Engineer: The target is a DUF1249 domain-containing protein from Bacteroidota.

Target sequence: MGSSFIKGKRSITRKGFSAKTQLEKILEFFPTVNILRSGGNFFEIEMKVKPSFLGKDYDIKLTFDRQKGVQVYVINEVLRVARNRSKLPHVYSHNEQRLCLYSPSKGEWTKEKLIASTIIPWISKWLFFYEIWLIDGEWLGGGHDEYSLK

Starting minibinder: MKVKLNLTGKDPKKDAKEIVELLKKGEVDIVVKPNQAVIFIKEPPYPGLRINSPELAKELRKLLQ

Modelled complex:
Amino acid sequence: MGSSFIKGKRSITRKGFSAKTQLEKILEFFPTVNILRSGGNFFEIEMKVKPSFLGKDYDIKLTFDRQKGVQVYVINEVLRVARNRSKLPHVYSHNEQRLCLYSPSKGEWTKEKLIASTIIPWISKWLFFYEIWLIDGEWLGGGHDEYSLK
Amino acid sequence: MKVKLNLTGKDPKKDAKEIVELLKKGEVDIVVKPNQAVIFIKEPPYPGLRINSPELAKELRKLLQ
Repeated sequence: MGSSFIKGKRSITRKGFSAKTQLEKILEFFPTVNILRSGGNFFEIEMKVKPSFLGKDYDIKLTFDRQKGVQVYVINEVLRVARNRSKLPHVYSHNEQRLCLYSPSKGEWTKEKLIASTIIPWISKWLFFYEIWLIDGEWLGGGHDEYSLK
Repeated sequence: MKVKLNLTGKDPKKDAKEIVELLKKGEVDIVVKPNQAVIFIKEPPYPGLRINSPELAKELRKLLQ
């Protein structure tokens, strides 16, 4: 469904999943998500993410726009900053608490991937690393020490 | 949740093998540091687990190299 086919001298460019499909898949795996608004090319949702079995919930706002992509914010609280640090780690915006979940320049996410099976797990991972960072001051994400087979 | 992490907590070699089997199945992602391992379950709700064990980390590095 999300794969592309290139044959002959003309390629068929992949368009990515529609806003409708993305939202349907999110609701399939996370039926309690609150839809704040939606339209033909966009949606905005609110959800709770609990990154550890015994930890707290975080309120997350996620926006999708087929042209702008995905933006993710931690809302309803001011995230604490680790001792000896002045800013949150791995964010696009400290004041908005807008998370940096992947590198666009490295093509780590495109609209040809499902938000439900990529971005949302990455939110949970970011929050888990954040909780460790808050206690230890060490950000464990990224680099060659990370292993994933699929 | 279908993914089960059946770790002994006492036998780093056995635990490392279990974790690597889950990794090979695509059921977890892992981060291995000198003194700890972090394991992410690749099934909703995508929880993480941190194990502070130099012994487990060492055994995992052996299996991944």

Analyst: All structures and binding effects here are computed estimates, untested by experiment.

Engineer: Binder loop residue P47 rests against target F53. Does P47Q strengthen or weaken the complex?

Analyst: It is predicted to strengthen it greatly, and this becomes the working design. Q47 hydrogen-bonds to the backbone of target K50 and lies along P51, S52 and F53. Glutamine probably suits this target loop because it offers reach and a hydrogen-bond donor, which proline lacks.

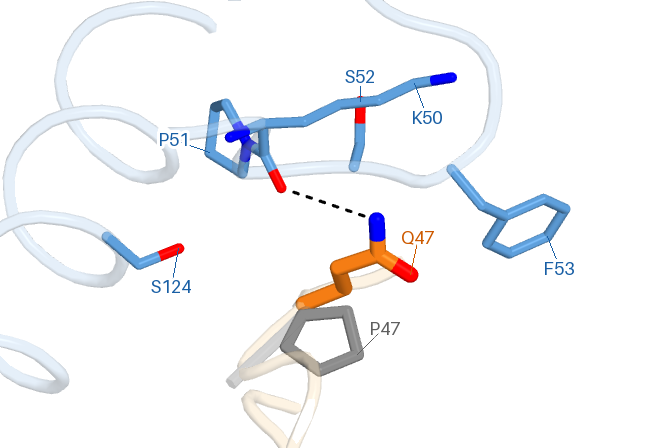
P47Q beside target K50, P51, S52 and F53, with the old side chain gray, the new one orange and target residues blue. Dashes in these pictures mark polar contacts in a single prediction; the text follows the consensus of the predictions, so the two can differ.

Engineer: Binder D29, on the first strand, forms a salt bridge with target K125 and a hydrogen bond with S148, near the like-charged E146. Does D29L+Q47D, which also replaces the new glutamine, bind more tightly or more loosely?

Analyst: Far more loosely, by prediction, with no reliable bound structure. Aspartate cannot donate glutamine's hydrogen bond, which may matter, though either mutation could be responsible.

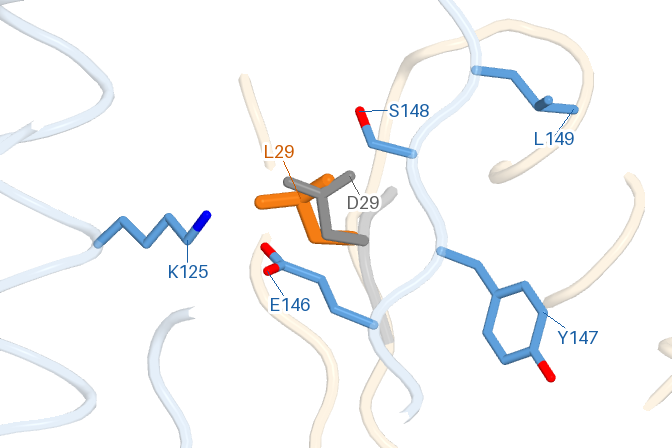
D29L near target K125, E146 and S148.

Engineer: Binder loop residue T8 has no lasting contact with the target. What does T8N do to binding?

Analyst: Nothing notable; predicted binding holds steady. Asparagine finds no consistent partner either, so T8 stays.

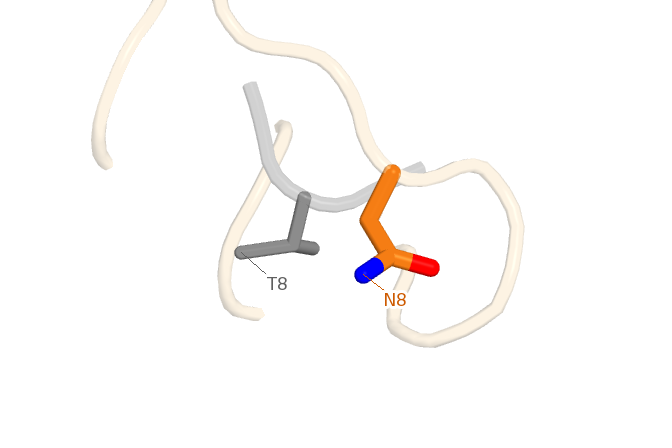
T8N, with no target residue close enough to draw.

Engineer: Binder loop residue K42 grazes target S148 and L149, while binder R50, on the third strand, forms a salt bridge with target D136. True or false: K42H+R50H strengthens binding.

Analyst: False; modelled binding gets much weaker. H42 only brushes target K125, and H50 target F128, I132 and I135. The salt bridge is gone, but this pair cannot show whether that causes the drop.

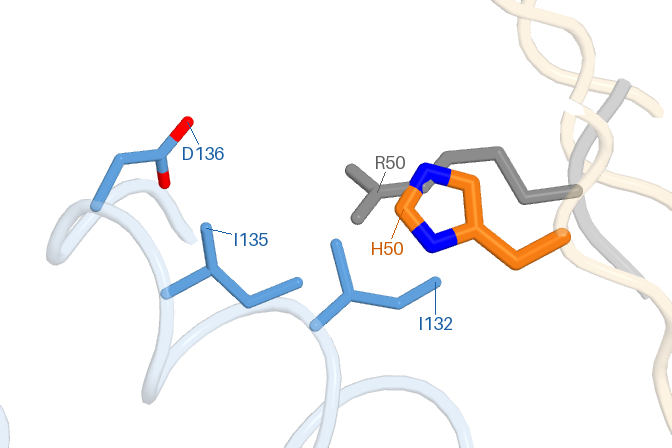
R50H near target I132, I135 and D136.

Engineer: Binder I30, on the first strand, leans on target Y147 and shares a backbone hydrogen bond with it. Does I30M strengthen or weaken the complex?

Analyst: Neither, in the prediction, so I30 stays. Methionine loses the packing but keeps the hydrogen bond, suggesting that the backbone matters more here.

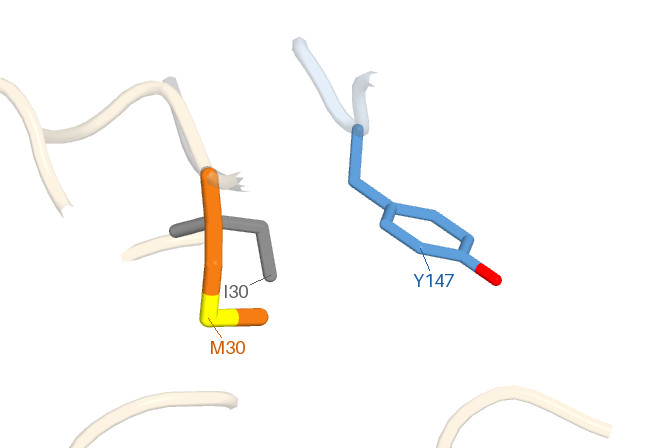
I30M beside target Y147.

Engineer: Binder D29 and R50 still form salt bridges with target K125 and D136, respectively. Does D29I+R50N bind more tightly or more loosely than the working design?

Analyst: More tightly, as modelled, and both mutations join Q47 in the working design. I29 lies against target K125, and N50 against target I132. Binder I30 switches its backbone bonding from target Y147 to E146 and S148. Removing a negative charge near E146, or adding strand-favoring isoleucine, may help the strands pair. Neither mutation earns sole credit, but both salt bridges appear dispensable.

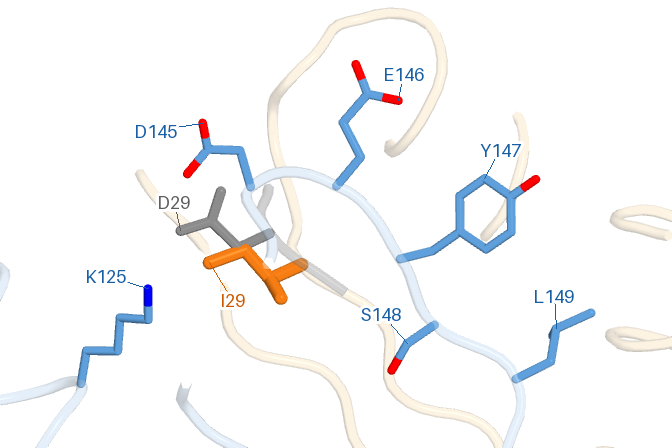
D29I near target K125, E146, Y147 and S148.

Engineer: Binder Q47 holds the target loop from K50 to F53, and binder N50 touches target I132. What does Q47R+N50I do?

Analyst: Expected binding barely moves, and the variant is set aside. R47 keeps the loop contacts and the bond to target K50's backbone, while I50 still meets target I132. Arginine, another long donor, plausibly does glutamine's job.

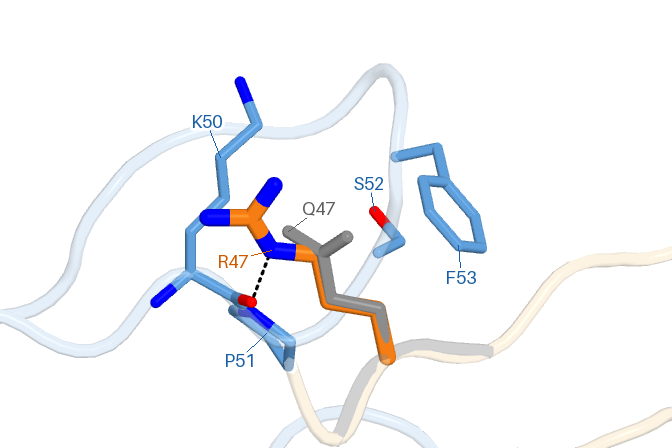
Q47R beside target K50, P51, S52 and F53.

Engineer: True or false: Q47P, restoring proline where the binder bonds to target K50, strengthens binding.

Analyst: False; predicted binding falls sharply, and no dependable pose emerges. This single reversal supports the value of Q47 even with I29 and N50 present.

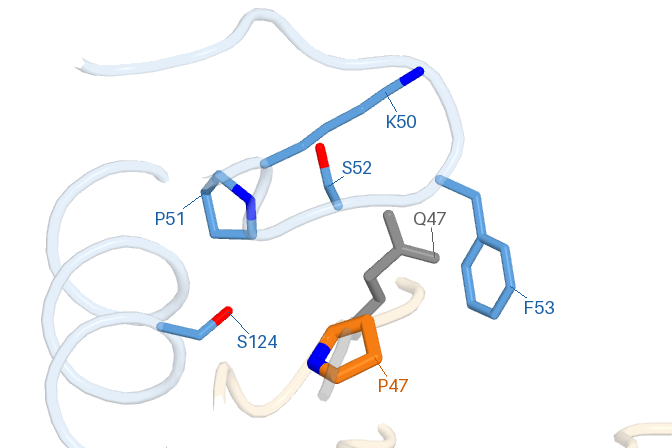
Q47P laid onto the earlier design's pose, near target K50, P51, S52 and F53.

Engineer: Binder V38, on the second strand, sits against target F128 and F129. Does V38P strengthen or weaken the complex?

Analyst: It weakens the modelled complex severely, leaving the binder's placement uncertain. Proline lacks a backbone NH and probably distorts the strand facing these aromatic rings.

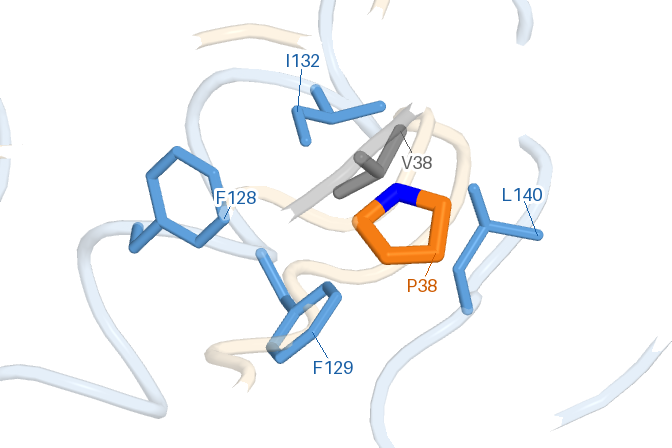
V38P laid onto the earlier design's pose, near target F128, F129, I132 and L140.

Engineer: Binder I39, on the same strand, skims target F128. Binder R61, in the second helix, touches target L149 and hydrogen-bonds to K150's backbone. Does I39V+R61F bind more tightly or more loosely?

Analyst: Neither; it is predicted to bind about as well and is not kept. V39 still skims target F128, and F61 meets target L149 without the hydrogen bond, which therefore seems to add little.

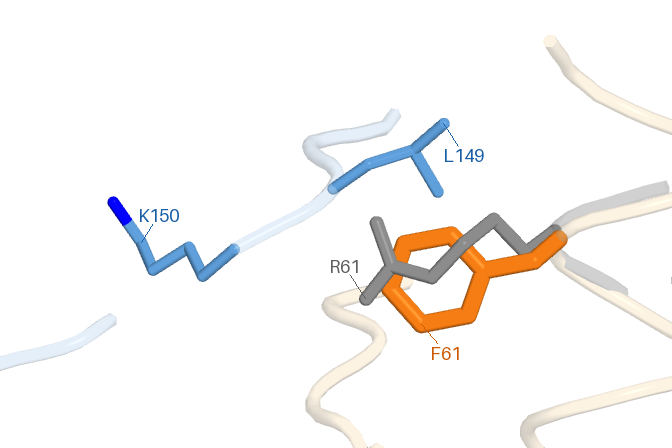
R61F beside target L149 and K150.

Engineer: Binder G48, on the third strand, pairs backbones with target P51, next to Q47's bond to target K50. What does Q47L+G48D do?

Analyst: It greatly weakens computed binding, with no trustworthy pose. Leucine's side chain cannot hydrogen-bond, and replacing glycine may crowd the backbone pairing. Either could explain it.

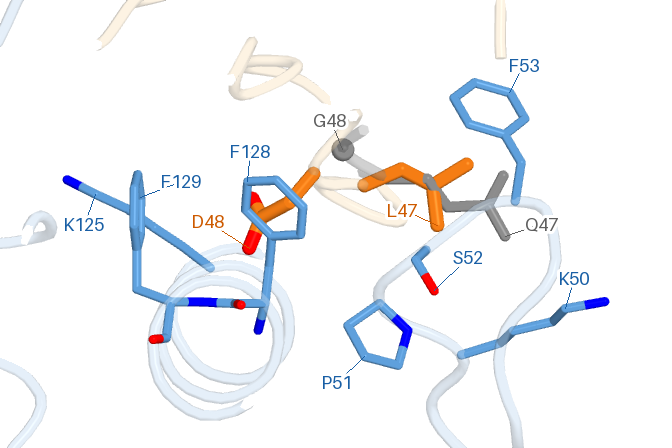
Q47L+G48D laid onto the earlier design's pose, near target K50, P51, F53 and F128.

Engineer: Binder loop residue Y46 nestles against target F30 and P121, and its backbone bonds to target S124. Binder V38 contacts target F128 and F129. True or false: V38I+Y46R strengthens binding.

Analyst: False; binding is predicted to be far weaker, and the new contacts cannot be reliably placed. A charge replacing the ring on a nonpolar patch is a plausible cause, though extra bulk at binder position 38 may contribute.

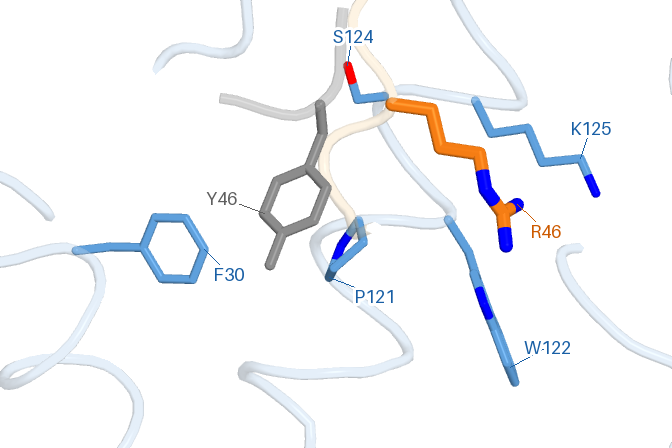
Y46R laid onto the earlier design's pose, near target F30, P121 and S124.

Engineer: Does Q47I+G48N, replacing the binder residues bonded to target K50 and P51, strengthen or weaken the complex?

Analyst: It weakens it greatly in the prediction, without a convincing bound arrangement. Again a side-chain donor and the glycine disappear together, so their effects cannot be separated.

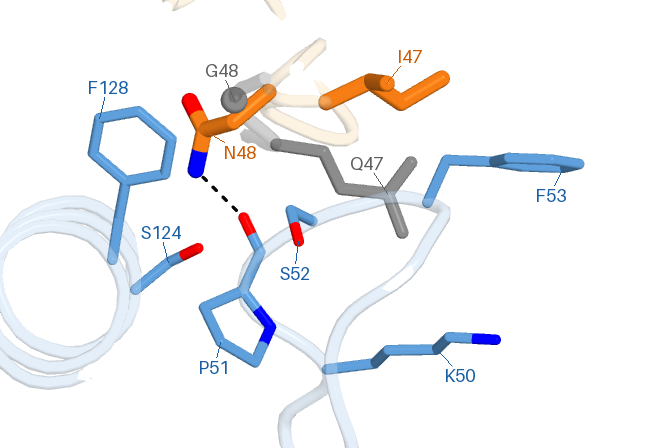
Q47I+G48N near target K50, P51, S52 and F53.

Engineer: Binder V32, on the first strand, now pairs backbones with target S148 and K150 and touches L149. Binder I39 grazes target F128. Does V32L+I39M bind more tightly or more loosely?

Analyst: Much more loosely, as computed. M39 still only grazes target F128, but L32 loses those backbone bonds and rests on target Y147. Binder K33 loses target K150, and binder R61 loses both L149 and K150. Leucine may be dislodging the target's tail.

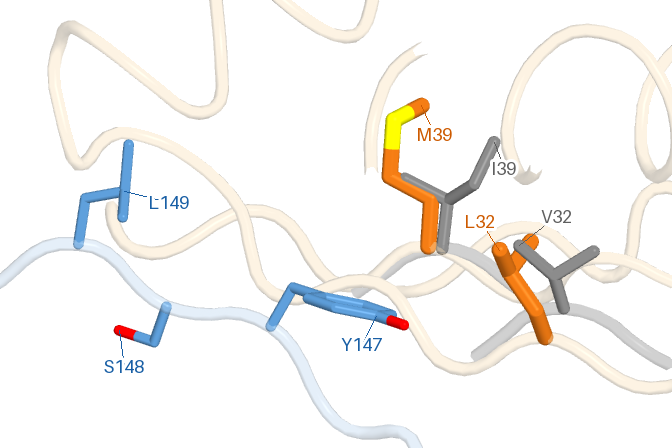
V32L+I39M with target Y147, S148 and L149.

Engineer: With binder V32 holding that tail and binder N50 against target I132, what does V32L+N50Y do?

Analyst: It weakens predicted binding heavily. Y50 reaches target I132 and I135, while L32 again settles on target Y147 and the same tail contacts vanish. The repeat points toward V32L, although no variant tests it alone.

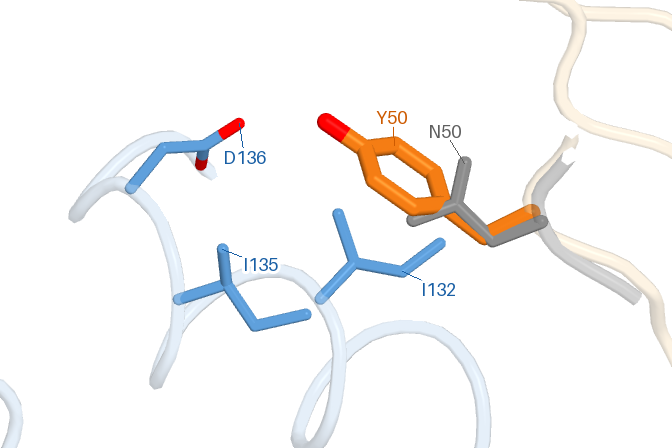
N50Y near target I132, I135 and D136.

Engineer: Binder L49, on the third strand, lies against target F53. True or false: L49Y strengthens binding.

Analyst: False; modelled binding is essentially unchanged, so L49 stays. Tyrosine meets target F53 too, and its ring apparently adds nothing over leucine.

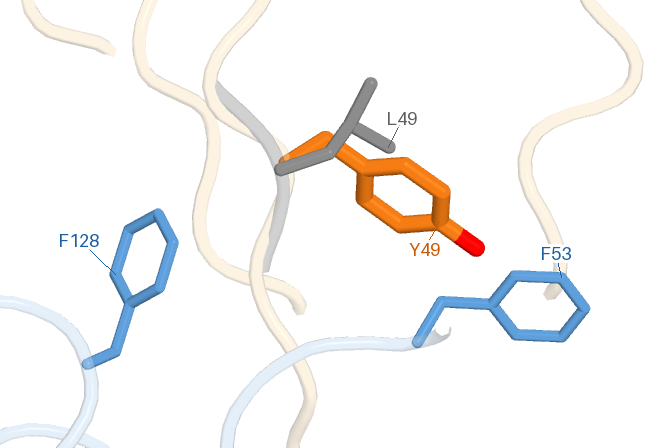
L49Y near target F53 and F128.

Engineer: Which design comes out best overall?

Analyst: The one carrying D29I+P47Q+R50N. It is predicted to bind far better than the start, with a confidently modelled interface.

Final sequence: MKVKLNLTGKDPKKDAKEIVELLKKGEVIIVVKPNQAVIFIKEPPYQGLNINSPELAKELRKLLQ

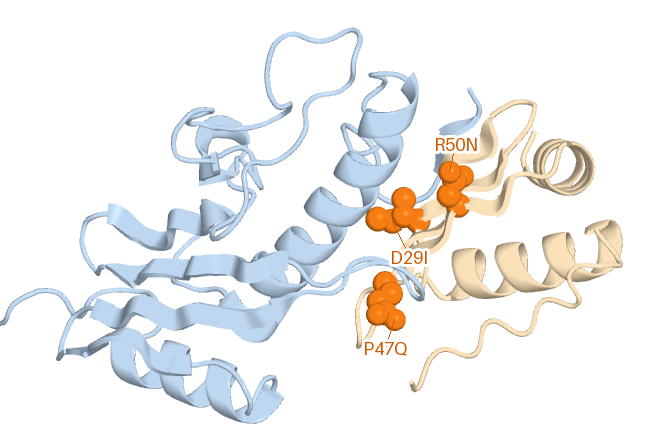
The final complex, with the target pale blue, the binder pale orange and side chains that differ from the start as orange spheres.

Engineer: What does this target want from a binder?

Analyst: Most clearly, the predictions favor a long hydrogen-bond donor at binder position 47, glutamine or apparently arginine, reaching the backbone of target K50. Around it they favor keeping binder Y46 on target F30 and P121, binder G48 paired with target P51, and leucine or tyrosine at binder position 49 against target F53.

They also favor backbone pairing with the target's tail through binder I30 and V32, and binder V38 against target F128 and F129. Uncharged I29 and N50 together are expected to serve the binder better than the original salt-bridging residues, while its positions 8, 30, 39 and 61 tolerate some change.

The predictions argue directly against proline at binder positions 38 and 47. They also caution against V32L, Y46R, K42H+R50H, replacing G48, and acidic or aliphatic residues at 47, though that evidence comes only from paired mutations.